# An antibody Fv against a bacterial heme-binding protein

The target is a bacterial heme-binding protein, or possibly one domain of it.

Target sequence: MKTKQVITLDDAKRVAAAARAEAAGNHWDVVIAIVDEGGHLKYFEREDAMIGSIEVAIAKAKSALLFRRPSKLWEDKVVAGNSGCLSMPGVLATEGGLPLIIGDDVVGAIGVSGVKSSEDGQVAAAGAKAL

The binder is an antibody Fv, with each chain numbered sequentially instead of by an antibody scheme.

Starting Fv: VH: QVQLQQSGPGLVKPSGTLSLTCAVSGAKLFLASYYSWVRQSPGRGLEWIGGIDVDGDTYYSPSLKSRVTMSVDQPKNQFSLHLTSVTAADTAVYYCARHLNWLSYWGQGTLVTVSS VL: DIQLTQSPSSLSVSVGDRVTITCRASQAIDNYLAWYQQKPGKAPKLLLYAASILQSGVPSRFSGSGSGTDFTLTISSLQPEDFATYYCQHIDKLHFFGGGTKVEIK

Here is the predicted structure of the unmutated complex.
Amino acid sequence: MKTKQVITLDDAKRVAAAARAEAAGNHWDVVIAIVDEGGHLKYFEREDAMIGSIEVAIAKAKSALLFRRPSKLWEDKVVAGNSGCLSMPGVLATEGGLPLIIGDDVVGAIGVSGVKSSEDGQVAAAGAKAL
Amino acid sequence: QVQLQQSGPGLVKPSGTLSLTCAVSGAKLFLASYYSWVRQSPGRGLEWIGGIDVDGDTYYSPSLKSRVTMSVDQPKNQFSLHLTSVTAADTAVYYCARHLNWLSYWGQGTLVTVSS
Amino acid sequence: DIQLTQSPSSLSVSVGDRVTITCRASQAIDNYLAWYQQKPGKAPKLLLYAASILQSGVPSRFSGSGSGTDFTLTISSLQPEDFATYYCQHIDKLHFFGGGTKVEIK
């Protein structure tokens, strides 16, 4: 049997607060979603972001957790002409999803949607930095 | 903490192949977005050579593309640079780098001299 | 290809001065820009990413601004350890560097 670290709600709140501060400082309306180590929703917030961003933010977080890498990696492959990755279950090929990492462990993931993909990624990065 | 340790010969003959390896400790190679090599010739700025993602897909500087290959060795937790047909113009300090969530970790640098 | 033009190429300044370095991209690059500091004989050190986000452990006197084509690195009050060469880098599919800005003692 192996032991693994898991994020707490307080960890998720700290990550989300940093992401929210970055978005607020730029006057961006975003959805912020954080999933746990199993890919299940741990934290969600949305004020005035468009409702279409709800499922996108969650899917970005799940993609980053499932594949242990930023969702932007898949976007870059598609732009480079490798669209075969879109057939893999759980891939979301748009920037804004980042794994939350402690040491060698992916303990969760953050997903952000509501503005340009590069800006979603900026907000996600500010959140992930606060872990 | 993540550390990058470079290895490889510091002297390469003209027309030979420059080969460098970067070993990563403190993190699994798989848990990164991107690995890159950068060089700096005497009296010149930084020049990006290329990058490789964890799946082995490569992106090379157009000026070096015909001579460069990069690879990832996940079991050894290492990534490597090969530059063929070298000349004196390839004499530089070579750096490896690891990128994750915009975090950047750099190797110590390796001076490679191309000389007879 | 995207070209990055840094200005100035060098600065002669005193401790306590406000330093401003600009980086101009030949076409719009959103926020895909990073700033690095490099001291002689050392690897580059990441200062800022996504144009404006400060890397952990970097002093708050460093700040970045801009999007699209025009980007600025600012040091609000230069310290003795800040004498170095600064590079901008476009980070997308191809990762081009600017030509560098050497900040040296007056």

The site spans helices, strands and loops. Heavy-chain loops face the target's Arg68 to Lys77 and Leu98 to Asp104, while light-chain loops face Lys72, Glu95 and Lys116 to Lys129. Every structure and binding outcome here is computed, and none is measured. Each design is compared with the baseline, the best design up to that point.

## 1. Heavy-chain position 101

With glutamine in place of heavy-chain Asn101, the predicted interface is likely better than the baseline's. Both side chains, in CDR-H3, pack against the target's Leu98. Asparagine's hydrogen bond to the Pro99 backbone is absent from this model, though glutamine makes it in later ones.

Heavy-chain Ala32 gains a backbone hydrogen bond with Arg68, and heavy-chain Trp102 meets Ala128 and Lys129, while contacts with Pro70 and Glu22 drop away. The longer amide may let the loops seat differently. Gln101 joins the baseline.

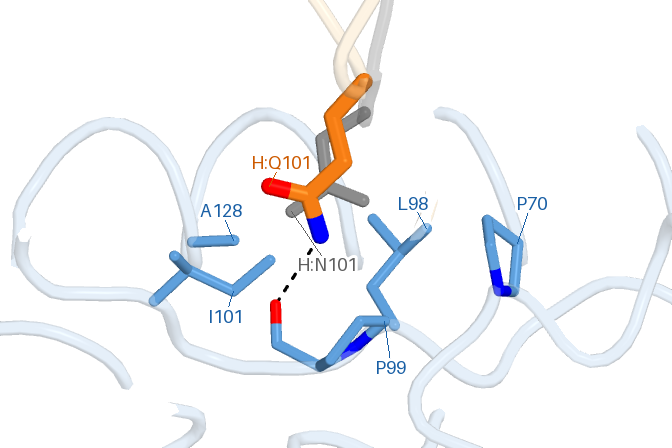
Glutamine in place of heavy-chain Asn101 near Leu98 and Pro99, with the old side chain gray, the new one orange and target residues blue. In every panel, a dashed line is a polar contact in that particular model; only those that persist from model to model count as bonds in the text.

## 2. Heavy-chain position 55 and light-chain position 92

Lysine in place of heavy-chain Asp55, with glutamate in place of light-chain Asp92, leaves the baseline much the better predicted binder. Asp55, in CDR-H2, forms salt bridges with the target's Arg69 and Lys77. Lysine loses both and puts a positive charge beside Arg69, and heavy-chain Asp53 loses its own bridge to Lys77.

Glu92 behaves like aspartate, pairing with the target's Lys72 while lying near the like-charged Asp76. The charge reversal is the likelier culprit, though neither swap is tested alone.

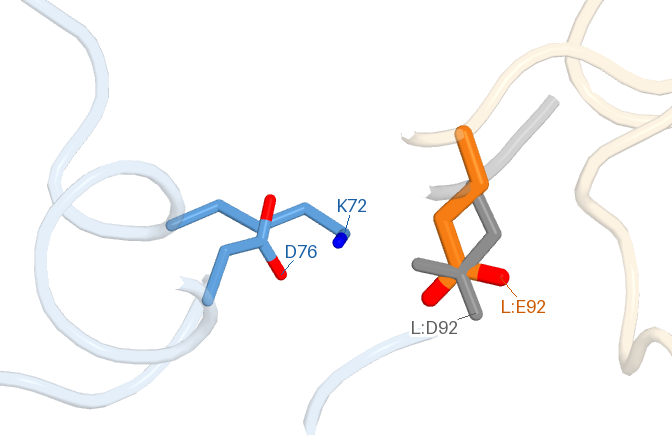
Glutamate in place of light-chain Asp92, with the target's Lys72 and Asp76.

## 3. Heavy-chain positions 32 and 57

The design with valine in place of heavy-chain Ala32 and glutamate in place of heavy-chain Asp57 is a weaker predicted binder than the baseline. Valine packs against the target's Arg68 and Ile101 but gives up the backbone hydrogen bond with Arg68. Glu57 keeps the bridge to Lys77, and heavy-chain Arg98 gains one to Asp104. The branched valine may displace CDR-H1, but the paired swaps leave the cause open.

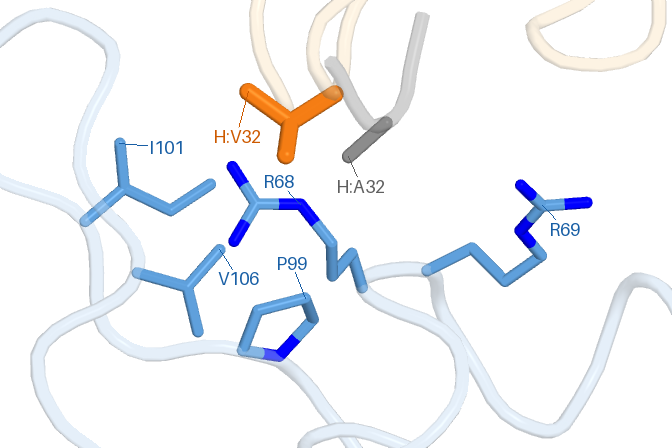
Valine in place of heavy-chain Ala32, with the target's Arg68, Arg69 and Ile101.

## 4. Light-chain position 53

Leucine in place of light-chain Ile53 has a favorable predicted effect on binding. In CDR-L2, isoleucine lies against the target's Gln122, Ala125, Ala126 and Lys129. Leucine keeps the two alanines and trades the others for Glu22. Branching farther from the backbone may fit the low, nonpolar surface of this helix better. Leu53 is carried forward.

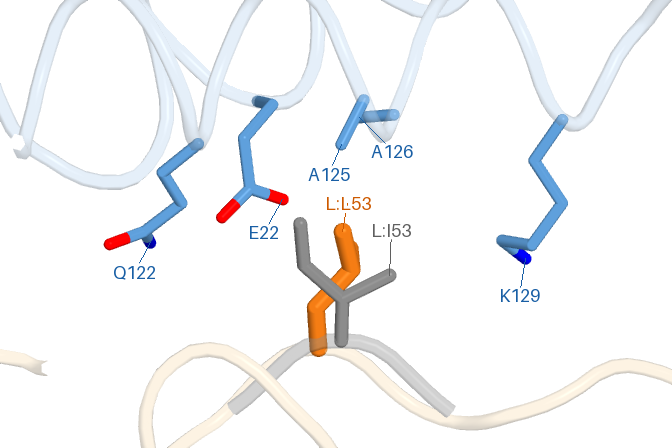
Leucine in place of light-chain Ile53, with the target's Glu22, Ala125 and Ala126.

## 5. Light-chain position 31

With tyrosine in place of light-chain Asn31, the modelled interface is likely worse than the baseline's. This CDR-L1 asparagine hydrogen-bonds to the target's Ser118 backbone and to Gln122. Tyrosine packs against both residues and hydrogen-bonds to Glu95 instead, while light-chain Ser52 also loses its bond to Gln122. The new contacts apparently fail to replace that small polar network.

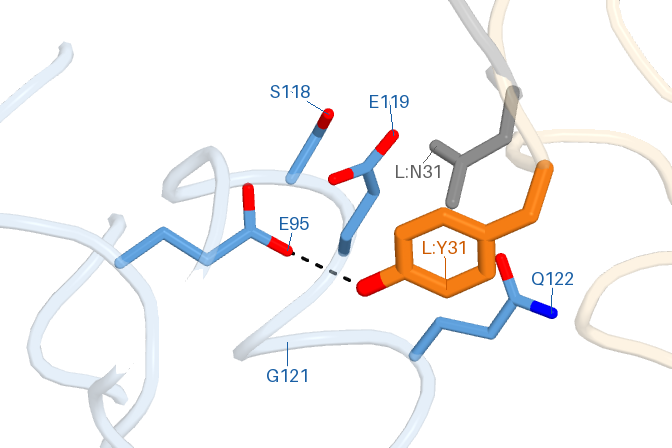
Tyrosine in place of light-chain Asn31, with the target's Glu95, Ser118 and Gln122.

## 6. Light-chain position 55

Asparagine in place of light-chain Gln55 is expected to roughly match the baseline. Either amide only grazes the target's Lys129, so its length probably matters little. Elsewhere, heavy-chain Trp102 gains contact with Ala125 and heavy-chain Gln101 loses its bond to Pro99. The baseline keeps glutamine.

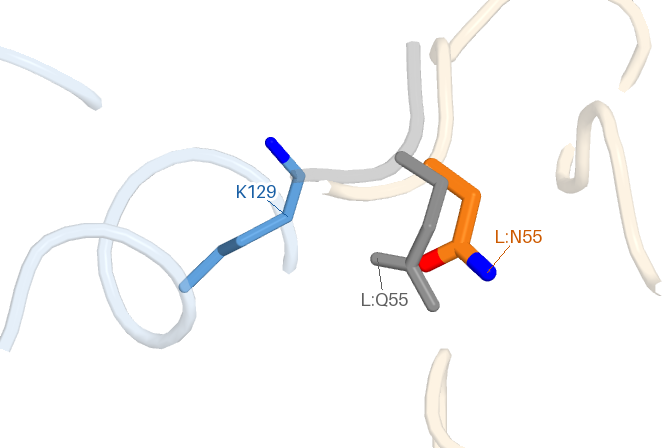
Asparagine in place of light-chain Gln55, with the target's Lys129.

## 7. Heavy-chain position 27

The design with arginine in place of heavy-chain Ala27 is predicted to bind more weakly than the baseline. Alanine, in CDR-H1, scarcely reaches the target's Asp104. Arginine forms no salt bridge there, instead lying against Gly103 and hydrogen-bonding to its backbone.

Heavy-chain Phe30 gains contact with Arg68, but heavy-chain Leu31 leaves Ile101 and heavy-chain Trp102 leaves Ala128 and Lys129. Accommodating the long side chain may disturb packing elsewhere.

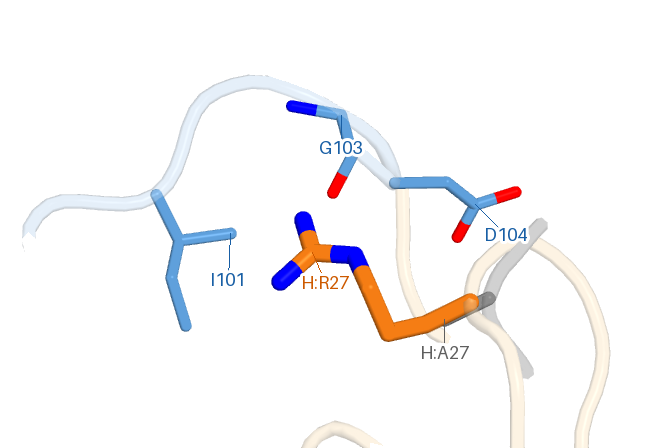
Arginine in place of heavy-chain Ala27, with the target's Gly103 and Asp104.

## 8. Light-chain position 54

Glycine in place of light-chain Leu54 is about neutral for predicted binding. This position hydrogen-bonds to the target's Lys129 through its backbone, which glycine still does, so the side chain seems dispensable to the interface. Heavy-chain Asp53 gains contact with Leu73, and light-chain Ser52 loses its bond to Gln122. The baseline keeps leucine.

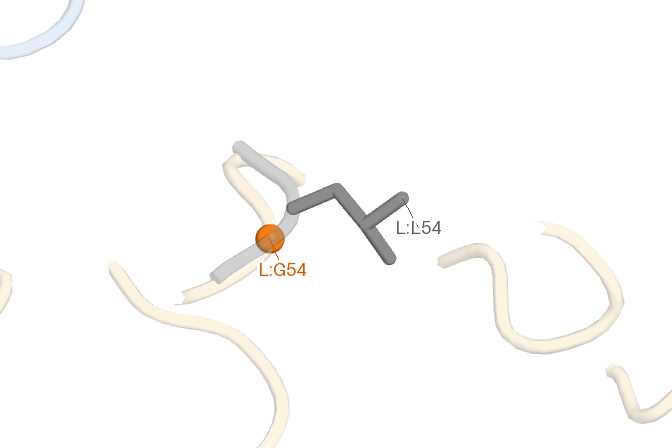
Glycine in place of light-chain Leu54, with no target residue close enough to draw.

## 9. Light-chain position 31

With isoleucine in place of light-chain Asn31, the computed interface likely falls below the baseline's. Isoleucine packs against the target's Ser118 and Gln122, but its hydrocarbon side chain cannot make either of asparagine's hydrogen bonds. A new bond from light-chain Asp30 to Ser118 appears insufficient to compensate.

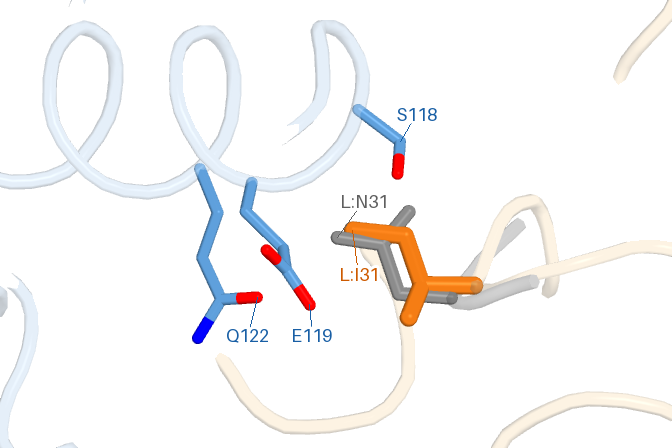
Isoleucine in place of light-chain Asn31, with the target's Ser118 and Gln122.

## 10. Heavy-chain position 30 and light-chain position 53

Tyrosine in place of heavy-chain Phe30, with isoleucine in place of light-chain Leu53, leaves the baseline the better predicted binder. Either ring only brushes the target's Arg68. Isoleucine keeps Ala126 and regains Gln122 but loses Glu22 and Ala125, while heavy-chain Leu31 comes off Ile101. The result agrees with design 4's preference for leucine, although tyrosine may contribute.

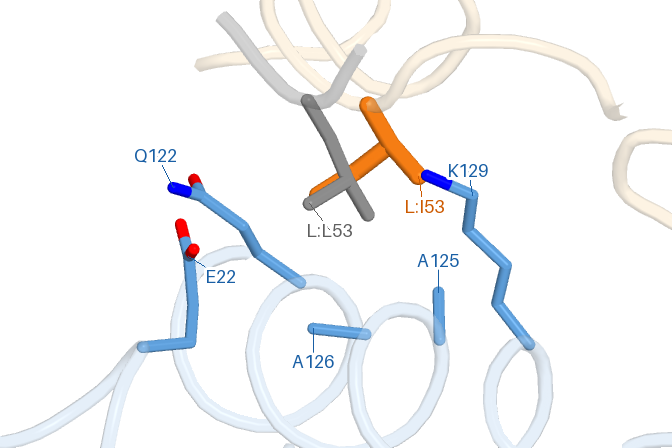
Isoleucine in place of light-chain Leu53, with the target's Glu22, Gln122, Ala125 and Ala126.

## 11. Light-chain position 52

The design with histidine in place of light-chain Ser52 is a weaker binder than the baseline in the prediction. Serine hydrogen-bonds to the target's Gln122, which histidine hardly contacts. Heavy-chain Leu100 and Gln101 also lose their packing against Ile101 and Leu98. Since design 8 loses the serine bond at no clear cost, the ring's bulk and the lost CDR-H3 packing may matter more.

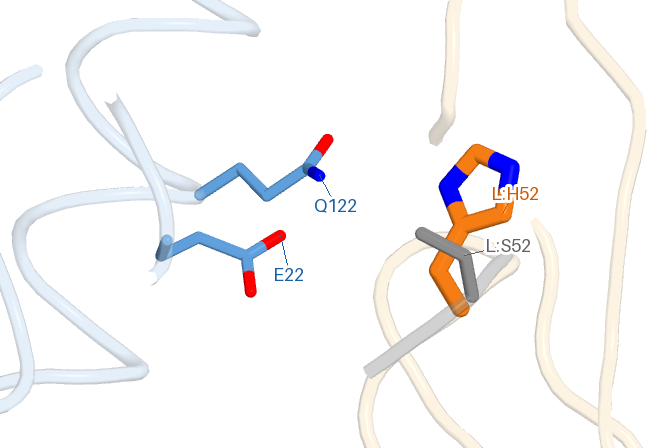
Histidine in place of light-chain Ser52, with the target's Glu22 and Gln122.

## 12. Heavy-chain position 102 and light-chain position 50

Phenylalanine in place of heavy-chain Trp102, with tyrosine in place of light-chain Ala50, is favorable for predicted binding. Phenylalanine keeps tryptophan's contacts with the target's Ala128 and Lys129. Where alanine touches only Gln122, tyrosine covers Gly121, Gln122 and Ala125 and hydrogen-bonds to Glu95. Light-chain Tyr32 and Lys93 add packing against Glu95 and Asp76, respectively.

Glycine and alanine leave room for a ring to lie along the helix, which makes Tyr50 a plausible, though not isolated, source of the gain. Both swaps enter the baseline.

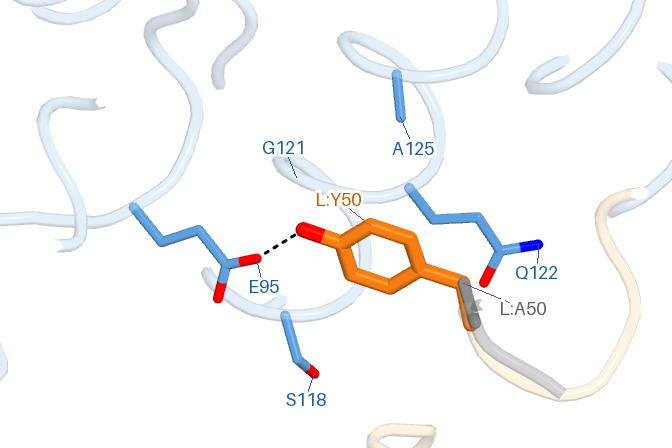
Tyrosine in place of light-chain Ala50, with the target's Glu95, Gly121, Gln122 and Ala125.

## 13. Heavy-chain position 102 and light-chain position 50

With arginine in place of both heavy-chain Phe102 and light-chain Tyr50, the predicted interface is likely far worse than the baseline's. Arg102 hydrogen-bonds to the target's Ala128 backbone and packs against the like-charged Lys129. Arg50 forms a salt bridge with Glu95 and keeps Gly121 and Gln122, but loses Ala125. Light-chain Lys93 also leaves Asp76. Partly burying two charges on this helix may cost more than the new bonds return.

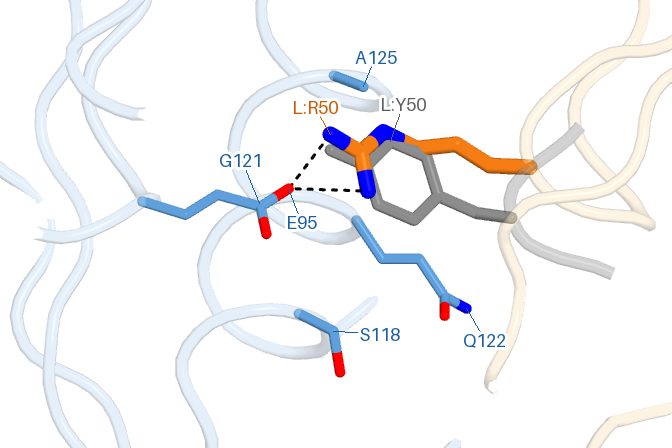
Arginine in place of light-chain Tyr50, with the target's Glu95, Gly121, Gln122 and Ala125.

## 14. Heavy-chain position 102

Serine in place of heavy-chain Phe102 is expected to bind about as well as the baseline. It gives up the ring's packing against the target's Ala128 and Lys129 and makes no consistent contact. Heavy-chain Tyr34 gains a hydrogen bond to Asp76, while light-chain Tyr32 loses packing against Glu95.

A ring at 102 thus seems optional, which indirectly supports Tyr50 as the main contributor in design 12. The baseline keeps phenylalanine.

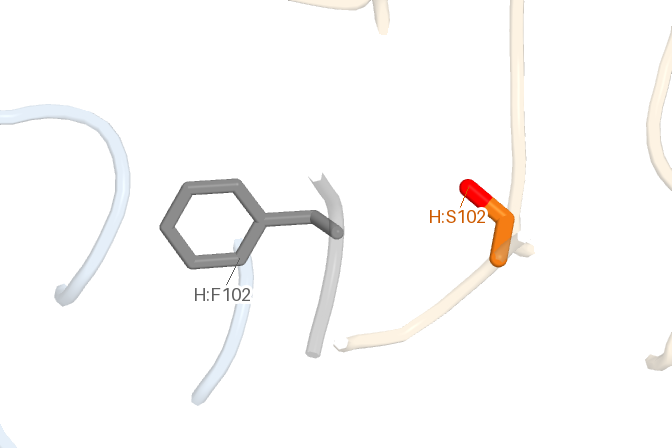
Serine in place of heavy-chain Phe102, with the old binder laid onto the new pose and no target residue close enough to draw.

## 15. Heavy-chain position 55 and light-chain position 53

The design with proline in place of heavy-chain Asp55 and arginine in place of light-chain Leu53 is a far weaker predicted binder than the baseline. Proline loses the bridges to the target's Arg69 and Lys77. Heavy-chain Asp53 again loses Lys77, and heavy-chain Val54 leaves Arg69. Heavy-chain Leu31 comes off Asp104 as heavy-chain Phe30 settles against Ile101, Asp104 and Val106.

Arg53 pairs with the target's Glu22 but abandons Ala125 and Ala126. Either swap could be responsible, though the parallel with design 2 points toward losing Asp55.

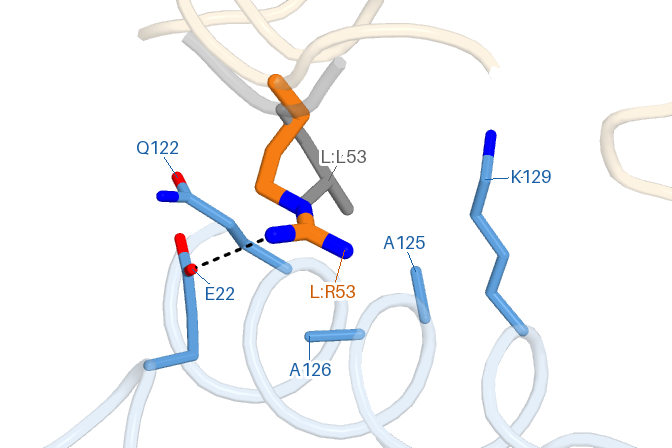
Arginine in place of light-chain Leu53, with the target's Glu22, Ala125 and Ala126.

## 16. Light-chain position 31

Methionine in place of light-chain Asn31 has an unfavorable predicted effect on binding. Like isoleucine, it packs against the target's Ser118 and Gln122 without hydrogen-bonding to them, while light-chain Asp30 picks up a bond to Ser118. Aromatic, branched and flexible replacements all fall short, suggesting that the compact amide's two bonds are what count.

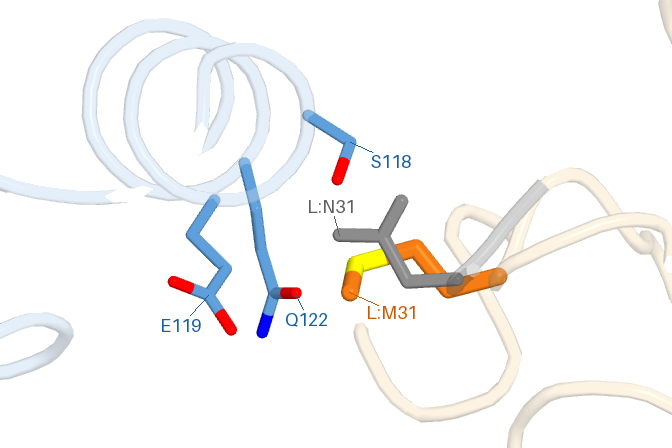
Methionine in place of light-chain Asn31, with the target's Ser118 and Gln122.

## The resulting Fv

The best overall is design 12, carrying heavy-chain Gln101 and Phe102 with light-chain Tyr50 and Leu53. Its interface is confidently modelled, and it is predicted to bind far better than the starting Fv.

Final Fv: VH: QVQLQQSGPGLVKPSGTLSLTCAVSGAKLFLASYYSWVRQSPGRGLEWIGGIDVDGDTYYSPSLKSRVTMSVDQPKNQFSLHLTSVTAADTAVYYCARHLQFLSYWGQGTLVTVSS VL: DIQLTQSPSSLSVSVGDRVTITCRASQAIDNYLAWYQQKPGKAPKLLLYYASLLQSGVPSRFSGSGSGTDFTLTISSLQPEDFATYYCQHIDKLHFFGGGTKVEIK

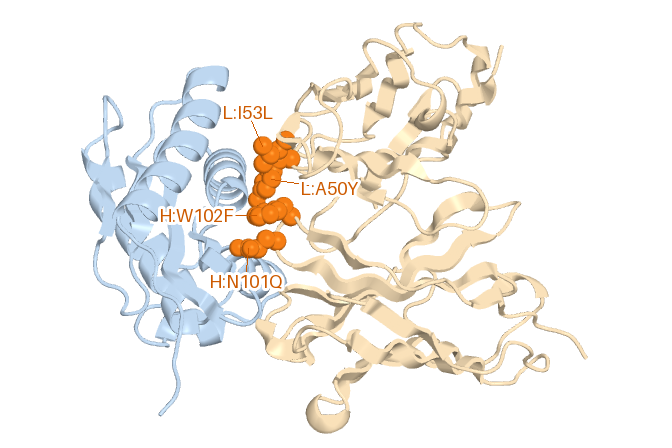
The whole final complex, with the target pale blue, the binder pale orange and side chains that differ from the start as orange spheres.

## What this target wants from a binder

The predictions favor acidic side chains facing the target's basic residues. Heavy-chain Asp53, Asp55 and Asp57 surround Lys77, with Asp55 also reaching Arg69, while light-chain Asp30 and Asp92 pair with Lys116 and Lys72. Both large setbacks in this region involve replacing Asp55, though always alongside a second swap.

Along the target's helix from Ser118 to Lys129, they favor a small amide at light-chain 31, serine over histidine at 52, tyrosine at 50 to cover Gly121 and Ala125 and reach Glu95, and leucine at 53 against Ala125 and Ala126. At the target's Leu98 to Ile101 strand, the preferred design places heavy-chain Leu100 and Gln101. Light-chain 54 and 55 and heavy-chain 102 tolerate the smaller residues tried.

The predictions argue against trading light-chain Asn31's hydrogen bonds for packing, enlarging heavy-chain Ala27 or possibly Ala32, and bringing arginines onto the helix face. A new salt bridge does not by itself signal stronger predicted binding, since several weaker designs gain one while giving up a contact the baseline already has.